# Side-chain changes in a minibinder against a Lokiarchaeota glutaredoxin

The surface covered by the binder combines exposed hydrophobic side chains, stretches of loop backbone and several lysines and arginines. It belongs to a glutaredoxin from Candidatus Lokiarchaeota, and the 92-residue minibinder meets it with its first and third helices.

Target sequence: MYEDIDFIEEDGKIATNELTVFALSTCGFCRRGLNFLRENEVKFRYVYVDKIDIEKKSKIKESLKKKFNRRVAFPFLVCNDEKAIVGFVKSDWEEICGL

Starting binder sequence: SEEEAVEEIMVLVDRIHDAIDYIDKKSKDIKKAARKYRILKKIARSLKRITKRELKKAKDSRARELLEQYYEDLEFMLRLMNNLIKKLEAAQ

A model of the two together, with the target as the first chain:
């Protein structure tokens, strides 16, 4: 699913879980979610799906929908390739980061 | 329900993001692209009103947090589309 995506890696002291954020560069709350992780020194990787071609973006969205049985909207946070949180909900993101 | 309303708004916000991305990447006619953004702005303004109405009714803190995000995202997308139209018209 992710094998040909150029994720941006962000290091951090808190690496309890493997976190992947799918985001849009045109989405204000995507920035807030990424900054939340940065400010709390959480290790994560991310990609702006609106910076890749439309067909690949569509395949990523369909794969996420099928895997997590969720409608896809951004930011879309994946934890350990097992759990997804849709949208930046601070309490949910705190919990998944172990904060 | 409150959860259903939040999800419907989420889907429509995502559709607007997709439409912006599509116009940016696939529209080759400058006048048609600007016209499409103007139509999309009307849709976004309508959804912003709906989102504000749902936010006023919302009692659940998670729902309120998400609705606030969608409202702000719609404001951001409206500003973005204004800038895109301006750039397209300057290029004519």
């Amino acid at each position: 699913m992710y094998e040909d995506i150029d994720f941006i890696e962000e290091d951090g002291k808190i690496a309890t879980n493997e976190l992947t954020v799918f985001a849009l560069s045109t989405c204000g709350f995507c920035r807030r979610g990424l900054n939340f992780l940065r400010e709390n020194e959480v290790k994560f990787r991310y990609v702006y799906v609106d910076k890749i071609d439309i067909e690949k973006k569509s395949k990523i969205k369909e794969s996420l929908k099928k895997k997590f049985n969720r409608r896809v909207a951004f930011p879309f946070l994946v934890c350990n390739d097992e759990k997804a949180i849709v949208g930046f909900v601070k309490s949910d993101w705190e919990e998944i980061c172990g904060l | 329900s409150e959860e259903e309303a939040v999800e419907e708004i989420m889907v429509l916000v995502d559709r607007i993001h997709d439409a912006i991305d599509y116009i940016d990447k696939k529209s080759k006619d400058i006048k048609k692209a600007a016209r499409k953004y103007r139509i999309l702005k009307k849709i976004a303004r309508s959804l912003k009103r709906i989102t504000k109405r749902e936010l006023k009714k919302a009692k659940d803190s998670r729902a309120r947090e998400l609705l606030e995000q969608y409202y702000e995202d719609l404001e951001f997308m409206l500003r973005l589309m204004n800038n895109l139209i301006k750039k397209l018209e300057a290029a004519q």

All structures and effects on binding described here are computed, not measured. Each round makes one change to the template, the best design so far, and is judged against it.

## Round 1: L66Q

Leu66, on the binder's third helix, rests against the target's Val89. With glutamine in its place, predicted affinity falls. Gln66 still reaches Val89, but the binder's Gln69 loses its packing against the target's Phe88. A polar amide is probably a poorer partner for valine than leucine is.

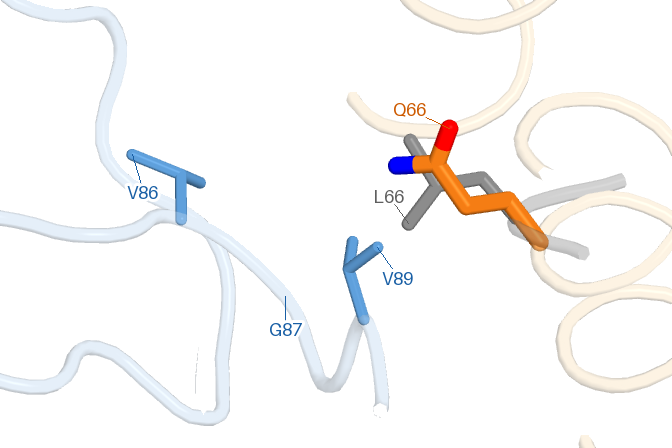
L66Q beside the target's Val86, Gly87 and Val89, with the old side chain gray, the new one orange and target residues blue. Each close-up shows one of several predicted models, with close polar atoms joined by dashes; the text follows the consensus of the predictions, so the two can differ.

## Round 2: E68L

Glu68, on the same helix, only grazes the target's Phe29. Changing it to leucine leaves predicted affinity about level. Leucine comes no closer to packing against the ring, so its hydrophobicity apparently goes unused. The template keeps glutamate.

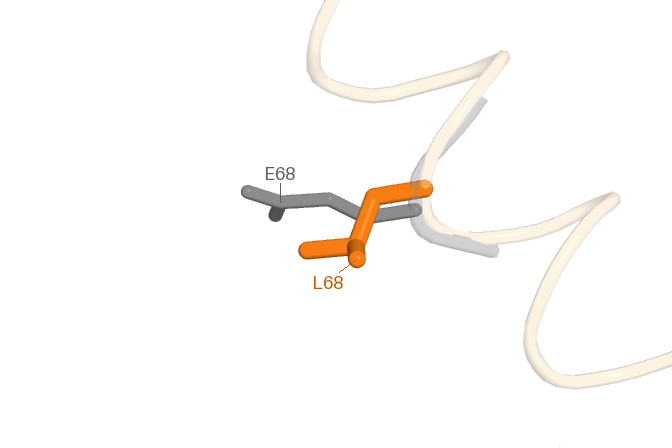
E68L, with no target residue near enough to draw.

## Round 3: E65Y

The binder's Glu65 lies against the target's Val89 and hydrogen-bonds to the backbone of Lys90. Tyrosine here is expected to hurt. It gives up both contacts and bonds to the target's Phe88 backbone instead, while the binder's Gln69 shifts from Phe88 to Arg32. The new bonds seem not to repay those lost.

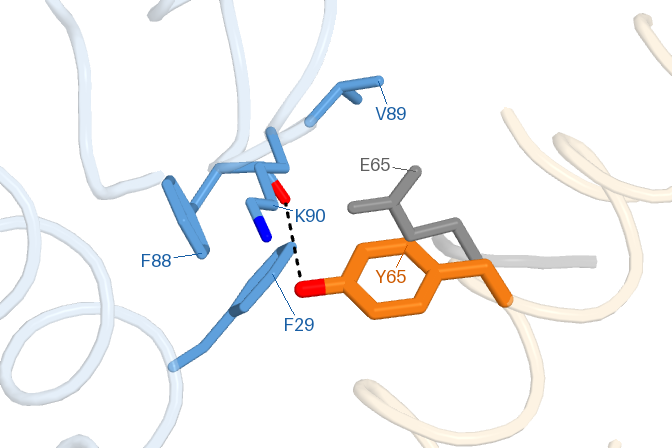
E65Y with the target's Phe29, Phe88, Val89 and Lys90.

## Round 4: Q69Y

Gln69, a turn further along, touches the target's Phe29 and Phe88 and hydrogen-bonds to the Phe88 backbone. When it becomes tyrosine, the modelled interaction gets much weaker. The ring contacts both phenylalanines and Arg32, but the hydrogen bond is gone and the binder's Glu72 leaves Phe29. Although an aromatic might seem suited to these neighbours, it is probably too bulky.

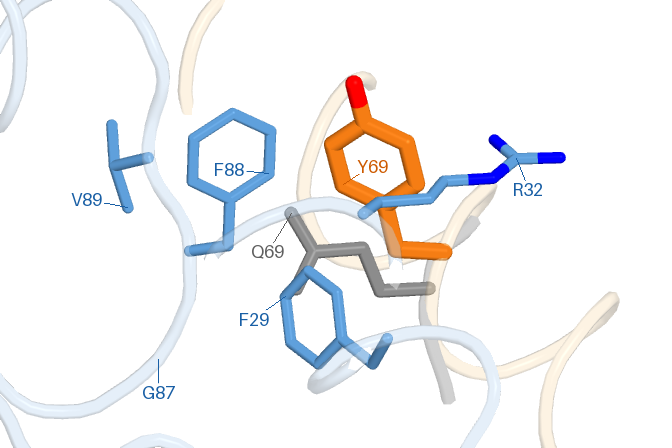
Q69Y among the target's Phe29, Arg32 and Phe88.

## Round 5: Q69E

Glutamate replaces the same Gln69, putting a charge of similar shape between the target's Phe29 and Phe88. Predicted affinity is lower. Glu69 forms a salt bridge with the target's Arg32 and stays against Phe29, but lets go of Phe88. Holding a carboxylate beside an aromatic ring may cost more than the bridge returns.

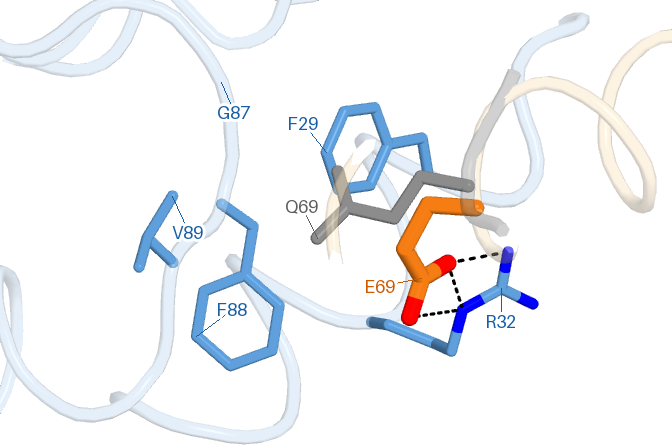
Q69E with the target's Phe29, Arg32 and Phe88.

## Round 6: E72V

The binder's Glu72 leans on the target's Phe29 and forms a salt bridge with Arg32. Valine makes little difference to predicted affinity and is not adopted. It keeps the Phe29 contact without the bridge, suggesting that this charge pair contributes little here.

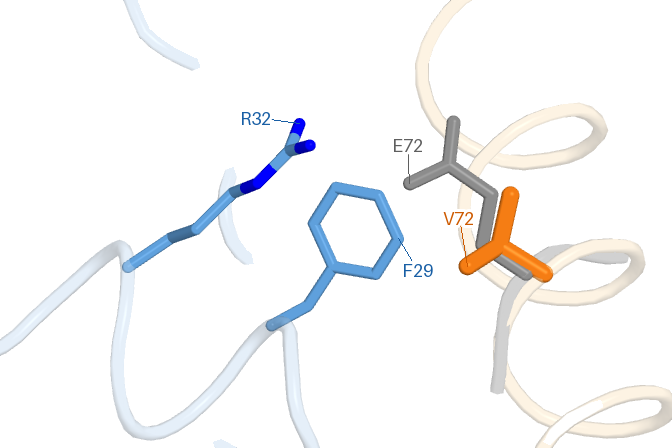
E72V next to the target's Phe29 and Arg32.

## Round 7: M10E

On the binder's first helix, Met10 sits against the target's Ala73. A change to glutamate weakens the modelled interaction. Glu10 still touches Ala73 but gains no salt bridge, and an alanine methyl group likely suits a nonpolar neighbour better than an unpaired charge.

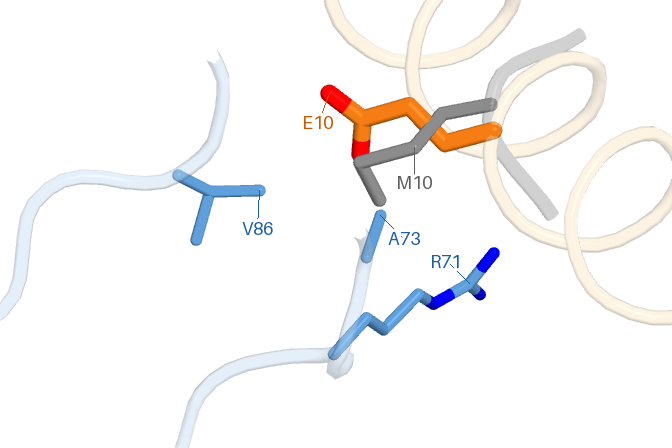
M10E near the target's Arg71, Ala73 and Val86.

## Round 8: D14P

Asp14, also in the first helix, pairs with the target's Lys61. Proline is expected to hurt severely. The complex can no longer be modelled reliably, so no new contacts can be described. Proline removes the charge and lacks the backbone NH a helix needs, and either loss could contribute.

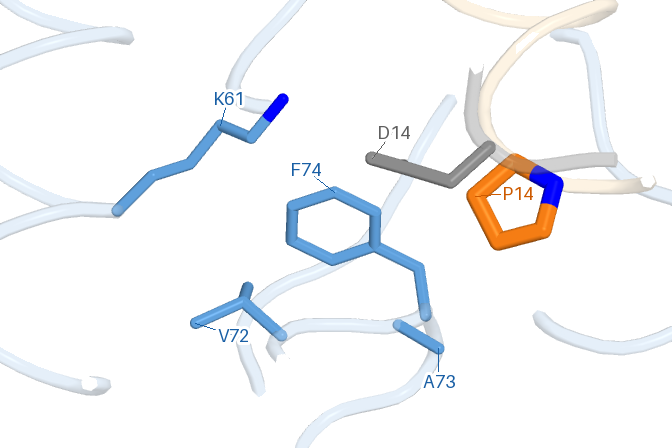
D14P with the target's Lys61, Val72, Ala73 and Phe74.

## Round 9: K25V

The binder's Lys25 hydrogen-bonds to the backbone of the target's Asp50 and Ile52 and lies along Ile54. With valine, predicted affinity falls sharply. Val25 makes no lasting contact, the binder's Lys26 loses Ile54, and even the distant Glu7 parts from the target's Arg71. Lysine's reach and terminal amine appear to anchor the first helix.

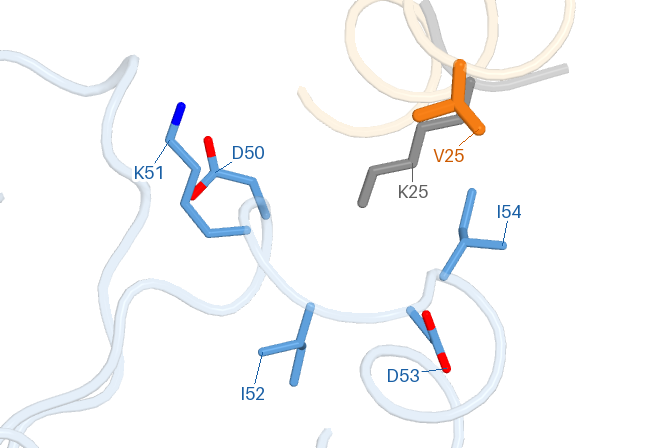
K25V beside the target's Asp50, Ile52 and Ile54.

## Round 10: Q69N

Asparagine shortens Gln69, which touches the target's Phe29 and Phe88, by one methylene. Predicted affinity rises, and this design becomes the template. Asn69 keeps Phe29 and hydrogen-bonds to Arg32 instead of the Phe88 backbone, while the binder's Leu66 and Tyr70 gain contact with Phe29 and Glu72 loses it. Those shifts also accompany Q69E, so they cannot alone explain the gain. A smaller, neutral residue may simply fit better.

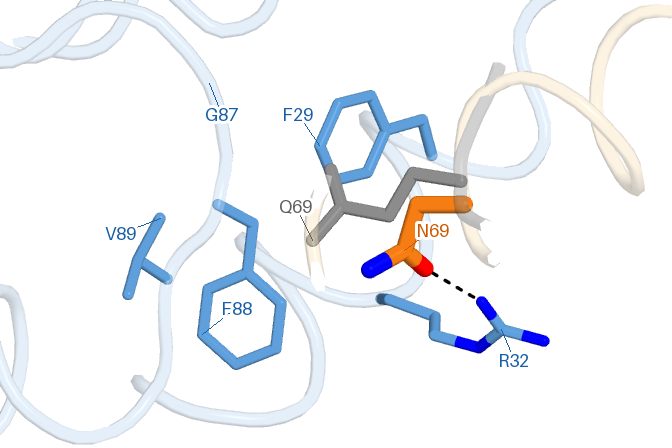
Q69N among the target's Phe29, Arg32 and Phe88.

## Round 11: E65F

Phenylalanine replaces Glu65, removing the group that bonds to the target's Lys90 backbone beside Val89. The modelled interaction gets far weaker. The ring lies against Phe88, Val89 and Lys90 but cannot hydrogen-bond to them. As with tyrosine, aromatic bulk seems a poor substitute for the original polar link.

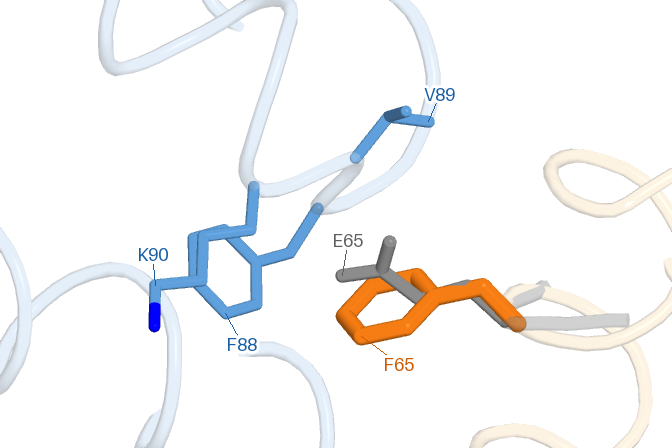
E65F with the target's Phe88, Val89 and Lys90.

## Round 12: R62K

The binder's Arg62 runs along the target's Val89 and pairs with Asp92. Lysine leaves predicted affinity essentially unchanged, and arginine stays. Lys62 reproduces both contacts, so either long, positive side chain appears sufficient.

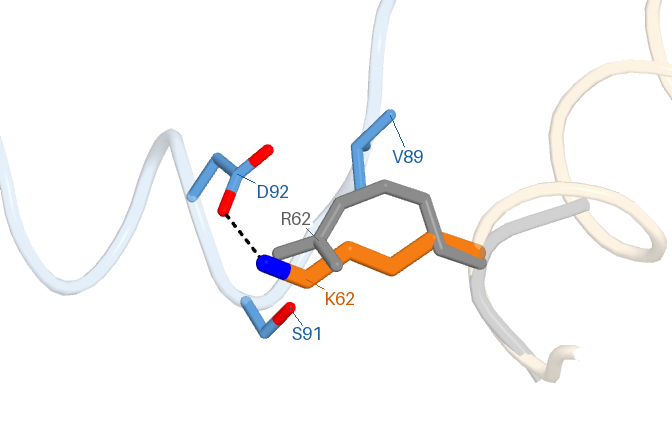
R62K near the target's Val89, Ser91 and Asp92.

## Round 13: E65W

Glu65, still in contact with the target's Val89 and Lys90 backbone, now becomes tryptophan. Predicted affinity is much lower. Trp65 touches Phe88 and bonds to its backbone, and the binder shifts on the target. Every aromatic tried here loses the Lys90 bond, which suggests that this link matters, though bulk may also be to blame.

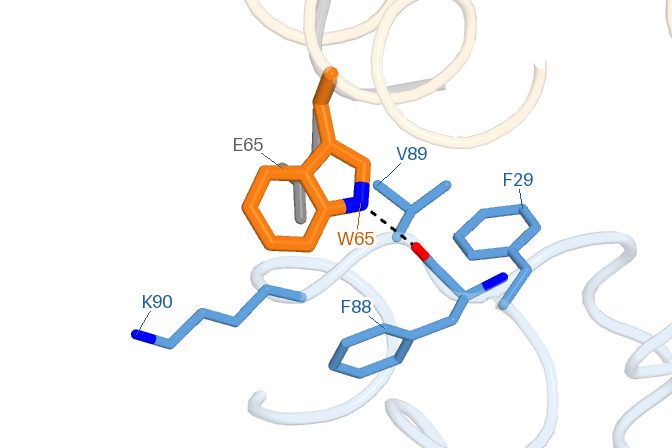
E65W with the target's Phe29, Phe88, Val89 and Lys90.

## Round 14: F76D

Further along the third helix, Phe76 rests on the target's Thr26. Aspartate in its place is expected to help, and the template takes it up. Asp76 only brushes the target's Gly28 and Arg31, so direct contacts explain little. Attraction to the arginine, or relief from a bulky ring, is a plausible cause.

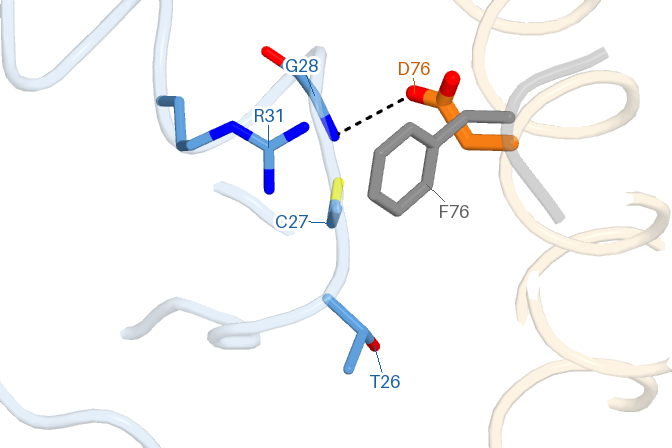
F76D beside the target's Thr26, Cys27, Gly28 and Arg31.

## Round 15: N69G

Asn69 touches the target's Phe29 and hydrogen-bonds to Arg32, and glycine removes its side chain altogether. The modelled interaction gets stronger, so this change is carried forward. Gly69 makes only glancing contact, but the binder's Glu72 now meets the target's Gly28, and Asp73 meets Cys27. The freed space probably lets the helix settle closer, consistent with tyrosine faring worst here and asparagine bettering glutamine.

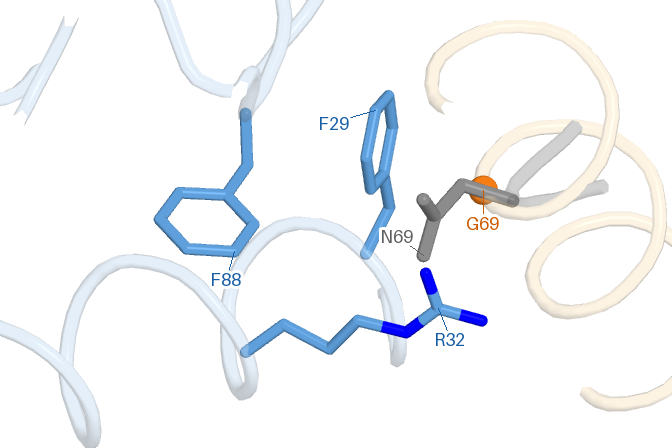
N69G with the target's Phe29, Arg32 and Phe88.

## Round 16: K86A

Lys86, late in the third helix, has no persistent contact with the target. Predicted affinity hardly moves with alanine, and the template stands. Ala86 is likewise outside the interface, which probably explains why the lost charge goes unnoticed.

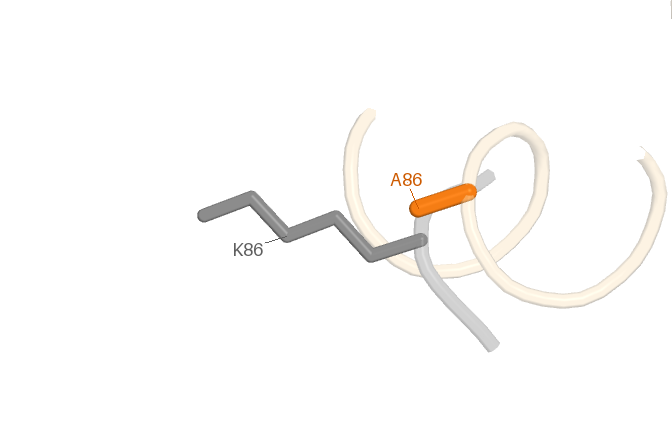
K86A, with no target residue in drawing range.

## Round 17: L12A

Leu12 belongs to the first helix but does not engage the target. Trimming it to alanine is expected neither to help nor to hurt, and leucine is retained. Ala12 also stays clear of the target, and the result says little about the binder's own stability.

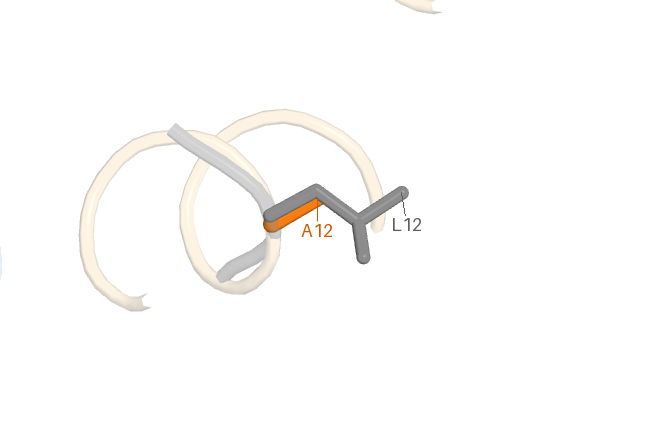
L12A, with no target residue close enough to show.

## Round 18: S46R

Ser46, on the second helix, lies outside the interface. With arginine, the modelled interaction is about as strong as before, so the template is unaltered. Even this longer side chain finds no regular partner, presumably because the other helices carry the interface.

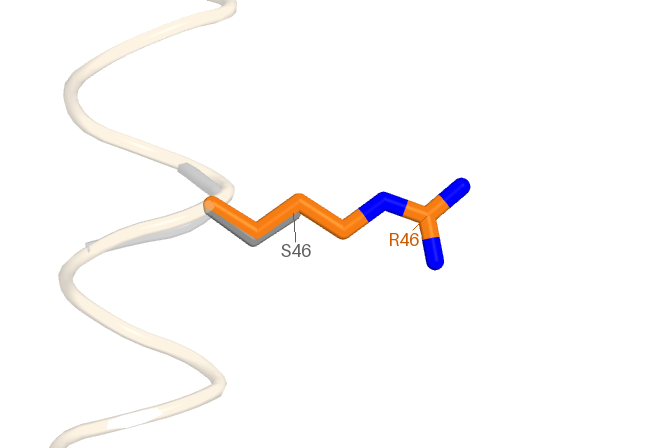
S46R, with no target residue nearby to draw.

## The resulting design

The best design is that of round 15, which carries Q69G, reached by way of asparagine, and F76D.

Final binder sequence: SEEEAVEEIMVLVDRIHDAIDYIDKKSKDIKKAARKYRILKKIARSLKRITKRELKKAKDSRARELLEGYYEDLEDMLRLMNNLIKKLEAAQ

Its predicted affinity is far higher than that of the starting binder, and its interface is modelled with confidence. In this complex Asp76 forms a salt bridge with the target's Arg31 and a hydrogen bond to the Gly28 backbone, supporting the idea that it suits a polar site.

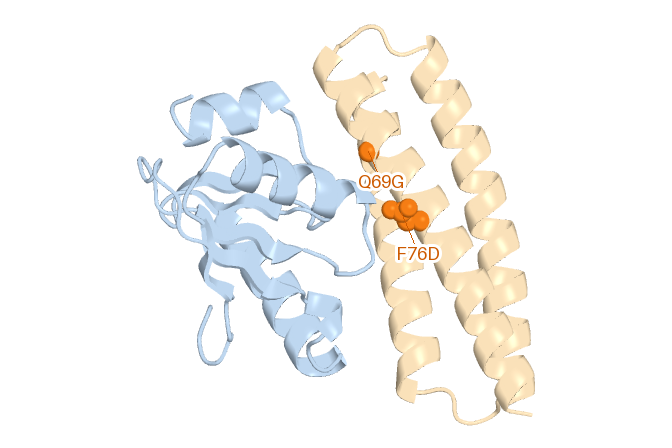
The final complex, with the target pale blue, the binder pale orange and side chains that differ from the start as orange spheres.

## What the target asks of a binder

On the binder's first helix, the predictions favor Lys25 reaching the target's Asp50 and Ile52 backbone, nonpolar Met10 against Ala73, and Asp14 facing Lys61. The binder's Glu7, Asp18 and Asp21 also pair with basic target residues, although they go untested.

On the third helix, they favor Glu65 bonded to the target's Lys90 backbone, hydrophobic Leu66 against Val89 and Phe29, and an acid at position 76 near Arg31. Position 69 does best with glycine, apparently leaving room for its neighbours to reach the target. Position 62 accepts arginine or lysine opposite the target's Asp92, while positions 12, 46, 68, 72 and 86 tolerate the changes tried.

The predictions argue against aromatics at binder position 65, tyrosine or glutamate at 69, glutamine at 66, glutamate at 10, valine at 25 and proline at 14. Overall, they favor close fit and well-placed polar groups over added aromatic bulk, even beside the target's exposed phenylalanines.